# Tuning a nanobody against a DUF4258 protein

The target is a bacterial DUF4258 domain-containing protein.

Target sequence: MRHILDAVRRAASTKLLFLPHAIRQMARPATMISAREVERAVAEGQIIEDYPEDVRGPSCLMLGSGEGRPIHVVCSPKDEYLAIITAYVPDPSQWSPDFRRRVP

Starting nanobody, numbered sequentially along the chain: QVQLQESGGGLVQPGGSLRLSCAASGFTDSDSEDSWVRQAPGEGREWVSDIDWDGRYTYYADSVKGRFTIARDNVKNTLYLLMDSLKSDDTAVYYCARTVFDERTQEISNYWGQGTQVTVSS

Here is the predicted structure of the unmutated complex.
């Protein structure tokens, strides 16, 4: 977890690249997540799940704060950019009260 | 039952071309993205390319940019990888994969094909 965090921080400081699903989720009228909220989450947030064998290479789920709400960001660090695979406001029915663990 | 099945691999000389196909079946219409991933002998898996489900956005690893083209045919439910200017270090098993996003559970599921061998040798 610590090694991928360093890679995420480094990639994020270079450039974010938003993949199509992320764009669609961020644009949902009910939640409307800005690119700035995602930037803050990946720069300052915490890794809560690690996906070393993901299709797009090592990736992780990060918990950050949006504008008055939690946000989740799934990302994969690349050499020249951080790929944003998806971003969403976690559903309280699917996540623990601190939004760090999935409800069974 | 969902299935991804690759085909089109083979032996080719450096500088040659191949077209890989990946037939998809059993998937419902859902929010998904498709990928090609390769694994050379004794190496970890290397992501090659992504395409969104309607084909509007494509992404490539730097190692293949300009030489490989990802495409899809939604009538045939088939994903393609057109490989040009092949080099010996492109030798690998090539897998197609589909990433499916579940809006209700906020889960991401990856489905993999069986792989097809591409060998580039002089």
């Amino acid at each position: 977890m610590r090694h991928i965090l360093d890679a995420v921080r480094r990639a994020a400081s270079t450039k974010l690249l938003f993949l199509p699903h992320a764009i669609r989720q961020m644009a949902r009228p009910a939640t409307m997540i800005s690119a700035r909220e995602v930037e803050r989450a990946v720069a300052e947030g915490q890794i809560i799940e690690d996906y070393p064998e993901d299709v797009r290479g090592p990736s992780c789920l990060m918990l950050g704060s949006g504008e008055g709400r939690p946000i989740h960001v799934v990302c994969s660090p690349k050499d020249e950019y951080l790929a944003i695979i998806t971003a969403y406001v976690p559903d309280p029915s699917q996540w623990s009260p601190d939004f760090r663990r999935r409800v069974p | 039952q969902v299935q991804l099945q690759e085909s089109g691999g083979g032996l080719v000389q450096p500088g040659g071309s191949l077209r890989l196909s990946c037939a998809a079946s059993g998937f419902t219409d859902s929010d998904s993205e498709d990928s090609w991933v390769r694994q050379a002998p004794g190496e970890g898996r290397e992501w090659v390319s992504d395409i969104d489900w309607d084909g509007r956005y494509t992404y490539y690893a730097d190692s293949v940019k300009g030489r490989f083209t990802i495409a899809r045919d939604n009538v045939k439910n088939t994903l393609y990888l057109l490989m040009d200017s092949l080099k010996s270090d492109d030798t690998a098993v090539y897998y197609c994969a589909r990433t499916v996003f579940d809006e209700r559970t906020q889960e991401i599921s990856n489905y993999w094909g069986q792989g097809t061998q591409v060998t580039v040798s002089s």

All structures and outcomes here are computed predictions, untested by experiment.

## Around target H21, Q25 and R56

Is any binding benefit expected from E103->D in the nanobody's CDR3? Yes, there is a predicted benefit over the starting design, and this mutant becomes the current lead. The glutamate forms a salt bridge with target R28, whereas the aspartate hydrogen-bonds to target H21 and Q25. The charge is unchanged, so the shorter side chain probably places its carboxylate better against this polar helix.

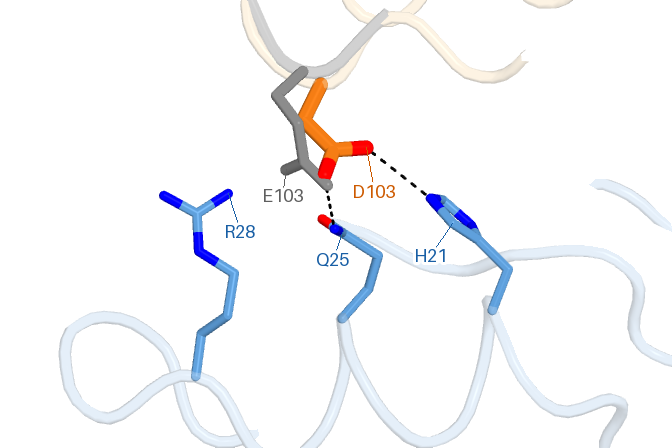
E103->D near target H21, Q25 and R28, with the old side chain in gray, the new one in orange and target residues in blue. The close-ups each come from a single predicted structure, whose polar contacts are dashed; the discussion ignores those that don't recur across predictions.

True or false: S35->D in CDR1 would outperform the current lead in predicted binding? False, it would underperform. The serine only grazes target V55 and R56, while the aspartate rests against V55 and forms a salt bridge with R56. However, binder V37 loses its contact with target V55, and binder T99 its hydrogen bond to target R56. The new charge pair seems to cost more in neighboring contacts than it brings.

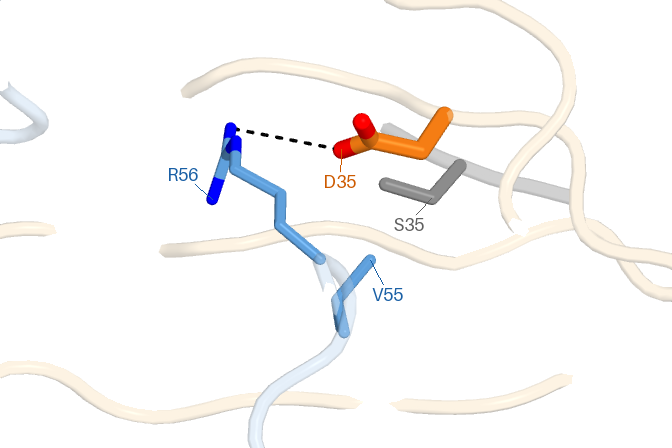
S35->D beside target V55 and R56.

What does E33->D, also in CDR1, do to the interaction? It is predicted to loosen it. Binder position 33 trades a salt bridge with target R56 for one with target R24. Elsewhere, binder R45 pairs with target E53, and binder D103 pairs with target R28 but loses its hydrogen bond to target H21. The shorter acid probably cannot reach its old partner, and the rearranged contacts appear not to compensate.

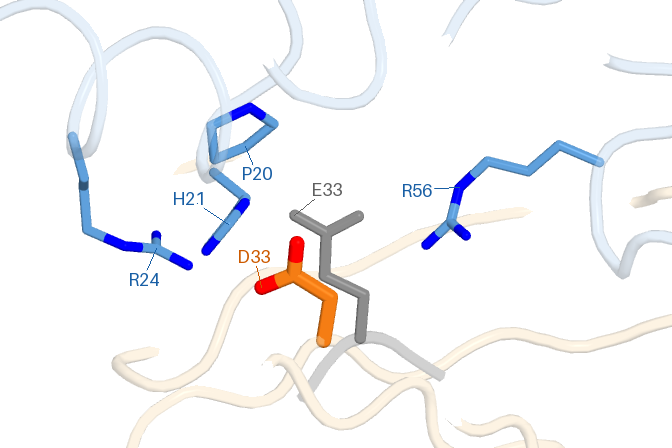
E33->D with target P20, H21, R24 and R56.

Does D103->Q bring any binding benefit? None, it is a predicted liability. The aspartate's hydrogen bonds to target H21 and Q25 give way to glutamine's bonds to Q25 and R28. Glutamine restores the length of the original glutamate and removes the charge, which suggests that this position prefers a side chain both short and acidic.

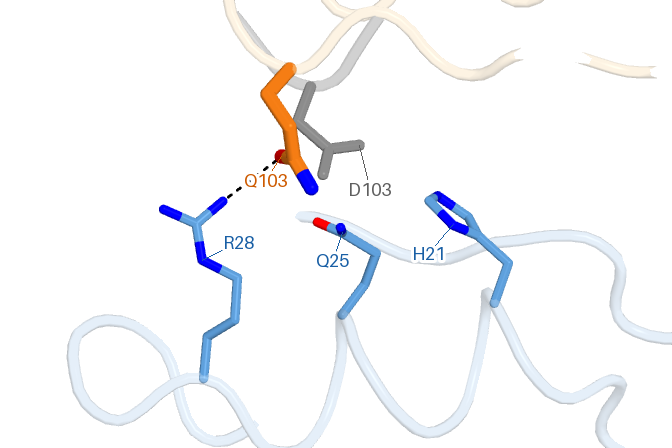
D103->Q with target H21, Q25 and R28.

True or false: the CDR3 mutant F101->L would bind better than the current lead? False, it is predicted to do far worse. The phenylalanine lies against target H21 and I85. With leucine, the nanobody cannot be placed reliably on the target, so there are no new contacts to interpret. Leucine is still hydrophobic, which points to the broad, flat ring as the likely requirement.

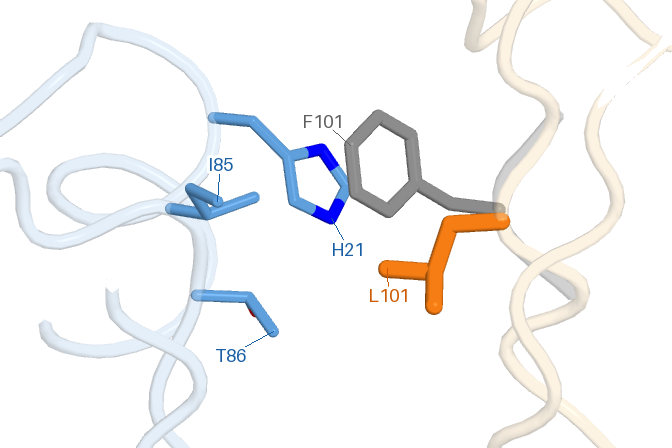
F101->L beside target H21, I85 and T86.

What happens to the interaction with D31->E/D52->S/F101->L, a mutation in each CDR? It is predicted to loosen greatly. In the current lead, binder D31 hydrogen-bonds to target H21 and forms a salt bridge with target R24, binder D52 touches target P20, and binder F101 covers target H21 and I85. The mutant has no dependable binding geometry. F101->L causes that on its own, so the other mutations cannot be judged.

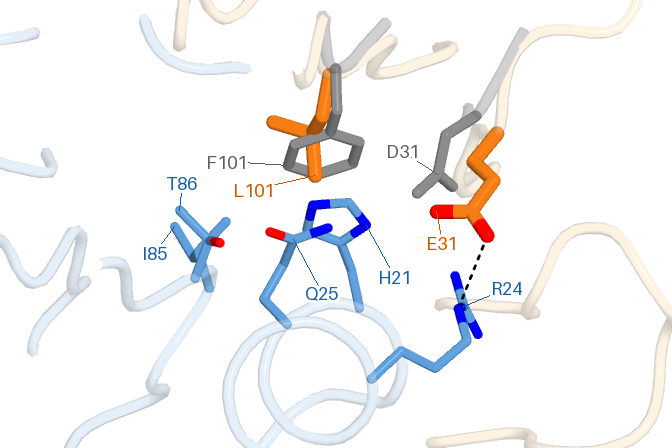
F101->L and D31->E with target H21, R24, Q25, I85 and T86.

## The CDR3 edge near target Q94 and R102

Is there any binding benefit from E107->L? The prediction shows neither benefit nor harm, and the current lead stays. Glutamate and leucine both just brush target R102. An acid near an arginine might look valuable, but this one is apparently too peripheral for its charge to matter.

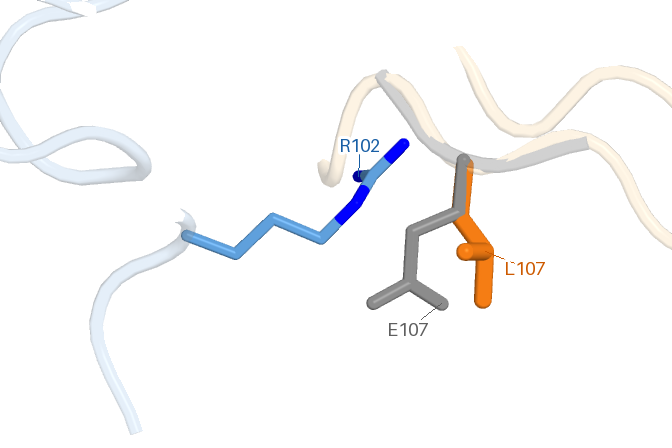
E107->L near target R102.

True or false: T105->E would beat the current lead in predicted binding? False, the two would tie, and the mutation is not kept. Like the threonine, the glutamate makes only glancing contact with target Q94 and R102. No salt bridge forms, which probably explains why the added charge earns nothing.

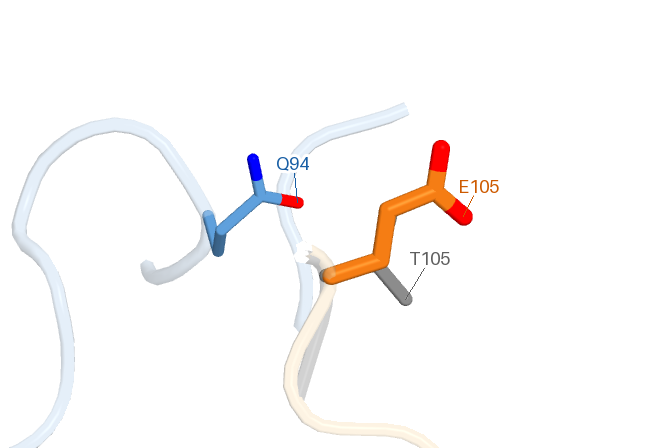
T105->E near target Q94.

## CDR1, CDR3 and the target helix starting at P20

What does D31->N/E33->S/D103->N do to the interaction? It loosens the modelled interaction greatly. In the current lead, binder D31 engages target H21 and R24, binder E33 pairs with target R56, and binder D103 bonds to target H21 and Q25. Their neutral replacements hardly reach the target.

Binder D52 and D54 now form salt bridges with target R24, while binder V37, D50 and D52 lose their packing against target V55, R56 and P20, respectively. Removing these acids together seems to shift the whole interface, though no single mutation can be blamed.

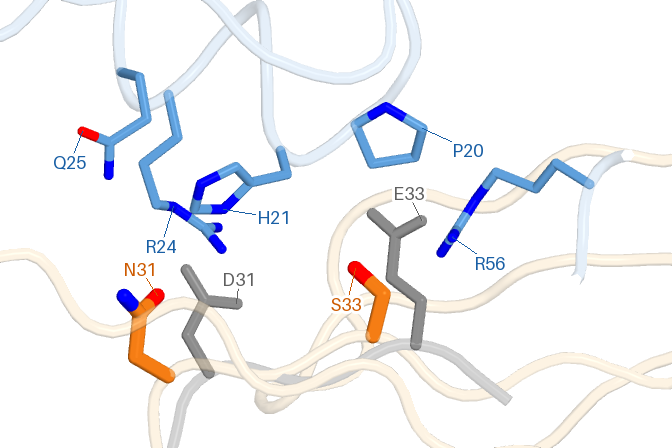
E33->S and D31->N with target P20, H21, R24, Q25 and R56.

Does binding gain anything from E33->Y? Yes, a gain is predicted, and this mutant becomes the current lead, with D103 retained. The salt bridge to target R56 disappears, but the tyrosine settles against target L19, P20 and H21 and hydrogen-bonds to the backbone of H21 and I85. Binder F101 also reaches target T86, and binder D103 exchanges its bond to target H21 for a salt bridge with target R28.

Tyrosine probably suits this spot because it combines a ring that covers nonpolar surface with a hydroxyl that can satisfy backbone groups. Giving up a salt bridge can pay when the replacement fits this well.

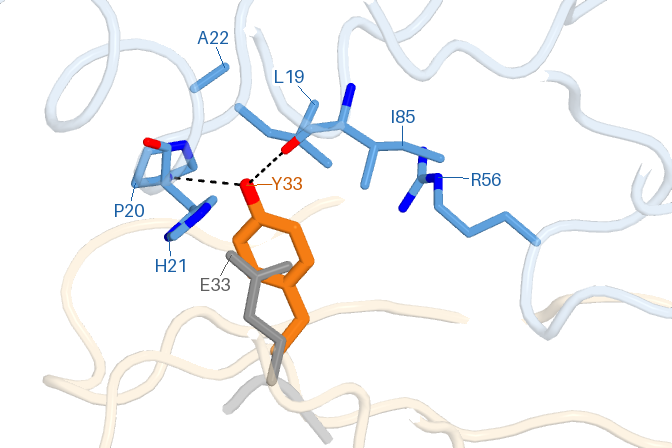
E33->Y among target L19, P20, H21, A22, R56 and I85.

True or false: Y33->V/D103->E/Q106->M would outperform the current lead? False, its predicted binding is far worse. Valine loses the tyrosine's packing and backbone bonds and merely skims target R56. Binder E103 keeps the salt bridge to target R28 but not the bond to target Q25.

Binder Q106, in CDR3, lies along target Y88, P90 and D91 and hydrogen-bonds to target V89, D91, W95 and R102, whereas methionine only leans on target Q25 and Y88. Binder Y59 and F101 also lose some packing, although binder D52 gains a salt bridge to target R24. With so much changed, the damage cannot be divided among the mutations.

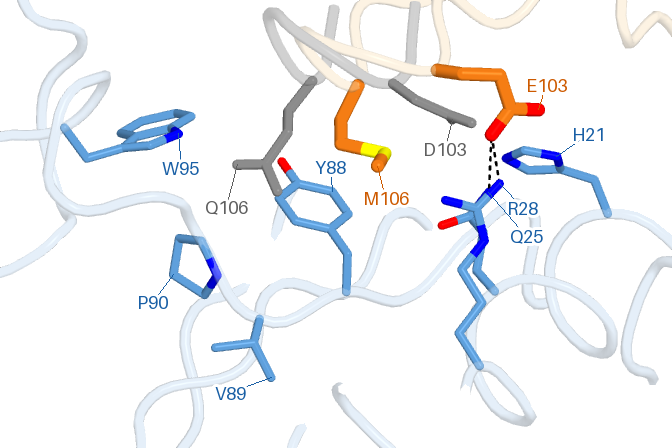
Q106->M and D103->E with target H21, Q25, R28, Y88, V89, P90 and W95.

## CDR2 and the flanks of CDR3

How does T105->R affect the interaction? Nothing notable is predicted: the interaction holds, and the current lead is unchanged. Arginine, like threonine, stays at the fringe of target Q94 and R102. Neither an acid nor a base makes a difference here, which suggests that the side chain mostly faces solvent.

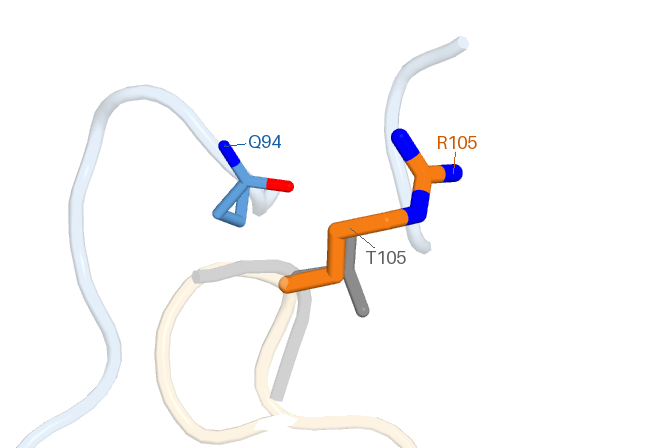
T105->R near target Q94.

Is there any binding benefit from W53->K/T105->R/E107->L? Yes, there is a predicted benefit, and all three mutations pass into the current lead. Binder W53, in CDR2, grazes target R24, while the lysine has no lasting contact with the target. Binder positions 105 and 107 stay marginal, near target Q94 and R102.

The contacts do not explain this gain. T105->R and E107->L were each neutral alone, so W53->K is a plausible contributor, but it is not tested separately and the combination may be what matters.

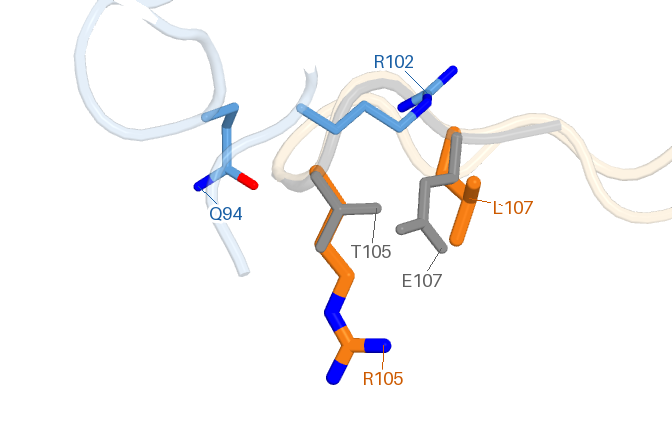
T105->R and E107->L near target Q94 and R102.

True or false: Y59->W/R104->N/N110->Y would bind better than the current lead? False, it is expected to underperform. In CDR2, position 59 moves its packing from target L17 and L19 to L19 and P20. In CDR3, position 104 remains peripheral, and Y110 preserves the asparagine's hydrogen bond to target D54 and contact with target V55 while also pressing against that aspartate.

Binder S35 gains contact with target V55, but binder W47 loses target K78. The larger rings may disturb the fit nearby, though their separate effects are unknown.

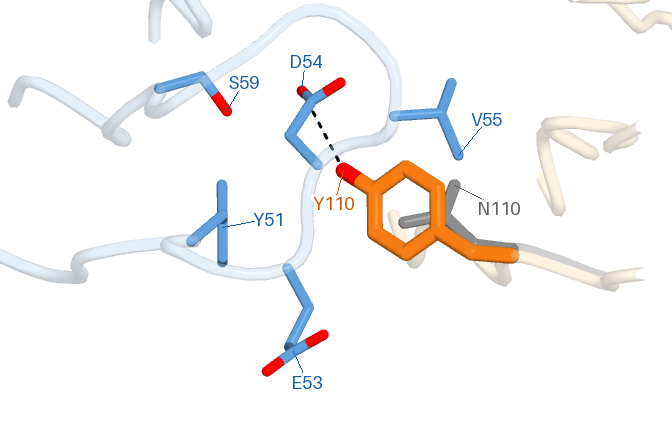
N110->Y with target Y51, E53, D54, V55 and S59.

## Packing around target Y88, R56 and P20

What does Q106->F do to the interaction? It is predicted to loosen it greatly. The ring keeps the packing against target Y88, P90 and D91 and extends it to Q94 and W95, and the binder's backbone bond to target R102 survives. Gone are the glutamine's hydrogen bonds to target W95 and to the backbone of target V89 and D91.

Elsewhere, binder Y33 and R104 gain contacts with target R56 and Q94, respectively, and binder W47 loses target K78. The likeliest cause of the drop is the missing amide, which both donates and accepts hydrogen bonds in a way that added nonpolar contact cannot replace.

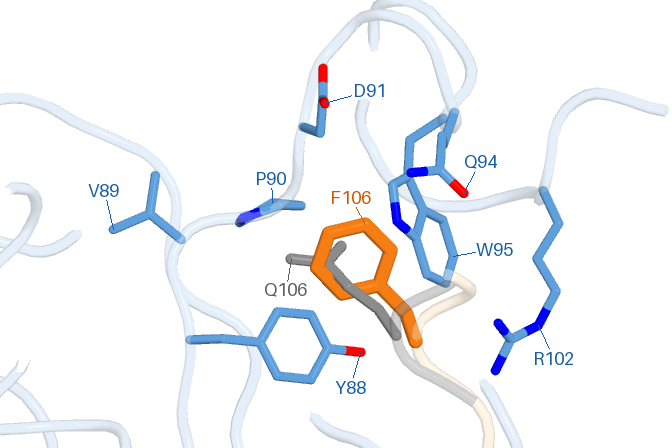
Q106->F among target Y88, V89, P90, D91, Q94, W95 and R102.

Does Y33->W/D50->E/A97->M offer any binding benefit? None, the combination is a predicted liability. Tryptophan touches target H21 and I85 but lacks the tyrosine's backbone hydrogen bonds and its packing against target L19 and P20. Binder E50 in CDR2 keeps the salt bridge with target R56, and binder M97 at the base of CDR3 meets target V55 as alanine does.

Binder W47 trades target K78 for V55, binder Y59 loses target L17, and binder D62 no longer sits near the like charge of target D79. The lost tyrosine bonds are a plausible cause, but position 33 does not change alone.

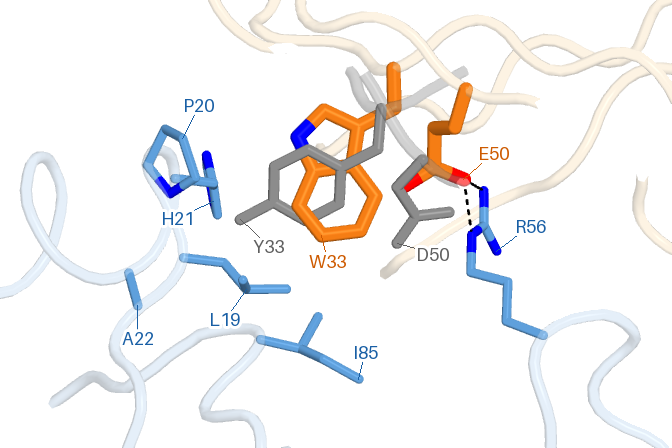
Y33->W and D50->E with target L19, P20, H21, A22, R56 and I85.

True or false: Y57->W in CDR2 would outdo the current lead in predicted binding? False, they would tie, so the tyrosine stays. Either ring rests on target P20. Proline offers only a small surface, and tyrosine probably covers what is available already.

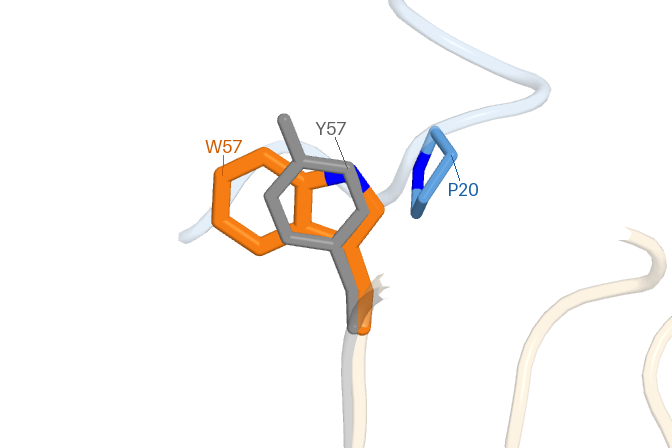
Y57->W beside target P20.

What becomes of the interaction with F101->N? It is predicted to become much looser, and the current lead stands. Phenylalanine spans target H21, I85 and T86, while asparagine retains only H21. A small polar side chain is a poor partner for isoleucine. Together with the leucine result, this suggests that the site needs the size and shape of an aromatic ring.

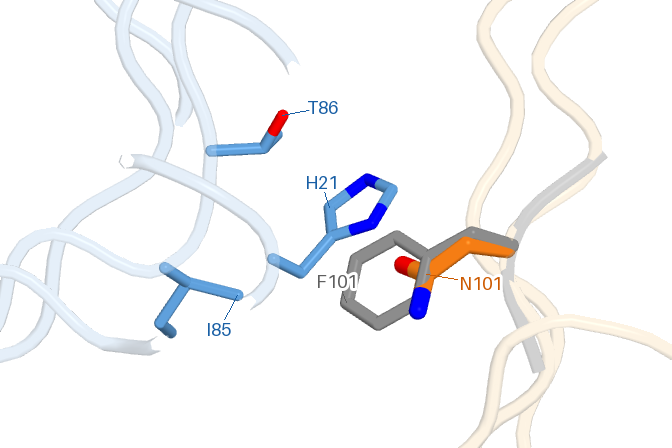
F101->N beside target H21, I85 and T86.

## The interface as a whole

The best design overall carries E33->Y/W53->K/E103->D/T105->R/E107->L. It is predicted to bind far better than the starting nanobody, and its interface is modelled with confidence.

Final sequence: QVQLQESGGGLVQPGGSLRLSCAASGFTDSDSYDSWVRQAPGEGREWVSDIDKDGRYTYYADSVKGRFTIARDNVKNTLYLLMDSLKSDDTAVYYCARTVFDDRRQLISNYWGQGTQVTVSS

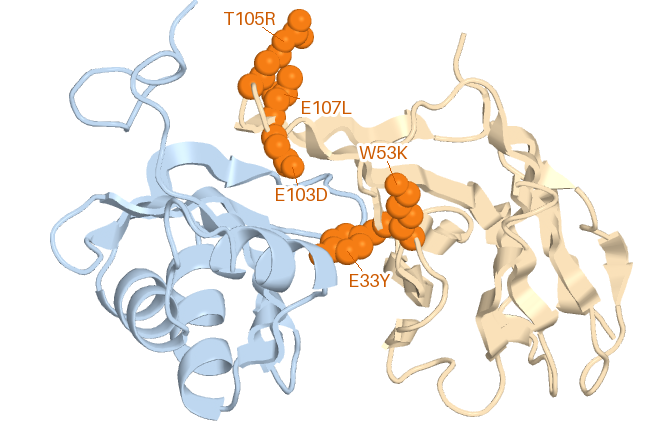
The whole final complex, with the target in pale blue, the binder in pale orange and side chains that differ from the start as orange spheres.

The predictions favor a binder anchored at positions 33, 101 and 106. They favor tyrosine at 33, to cover target L19, P20 and H21 while bonding to the target backbone; phenylalanine at 101, to span target H21, I85 and T86; and glutamine at 106, to hydrogen-bond into the target loop containing V89, D91 and W95. At binder position 103, near target Q25, aspartate does better than glutamate or glutamine.

Supporting contacts in the model include binder D31 and D50, whose acids pair with target R24 and R56, and binder V37, A97, N110 and W112, which surround target V55, though none is tested alone. Binder position 57 accepts tyrosine or tryptophan, and peripheral positions 105 and 107 tolerate changes of charge.

The predictions argue against removing the ring at binder position 101, making 106 hydrophobic, shortening 33 to aspartate, adding an acid at 35, or stripping the acids from 31, 33 and 103 together. They favor a new salt bridge or a larger side chain only when it is worth more than the packing and hydrogen bonds it displaces.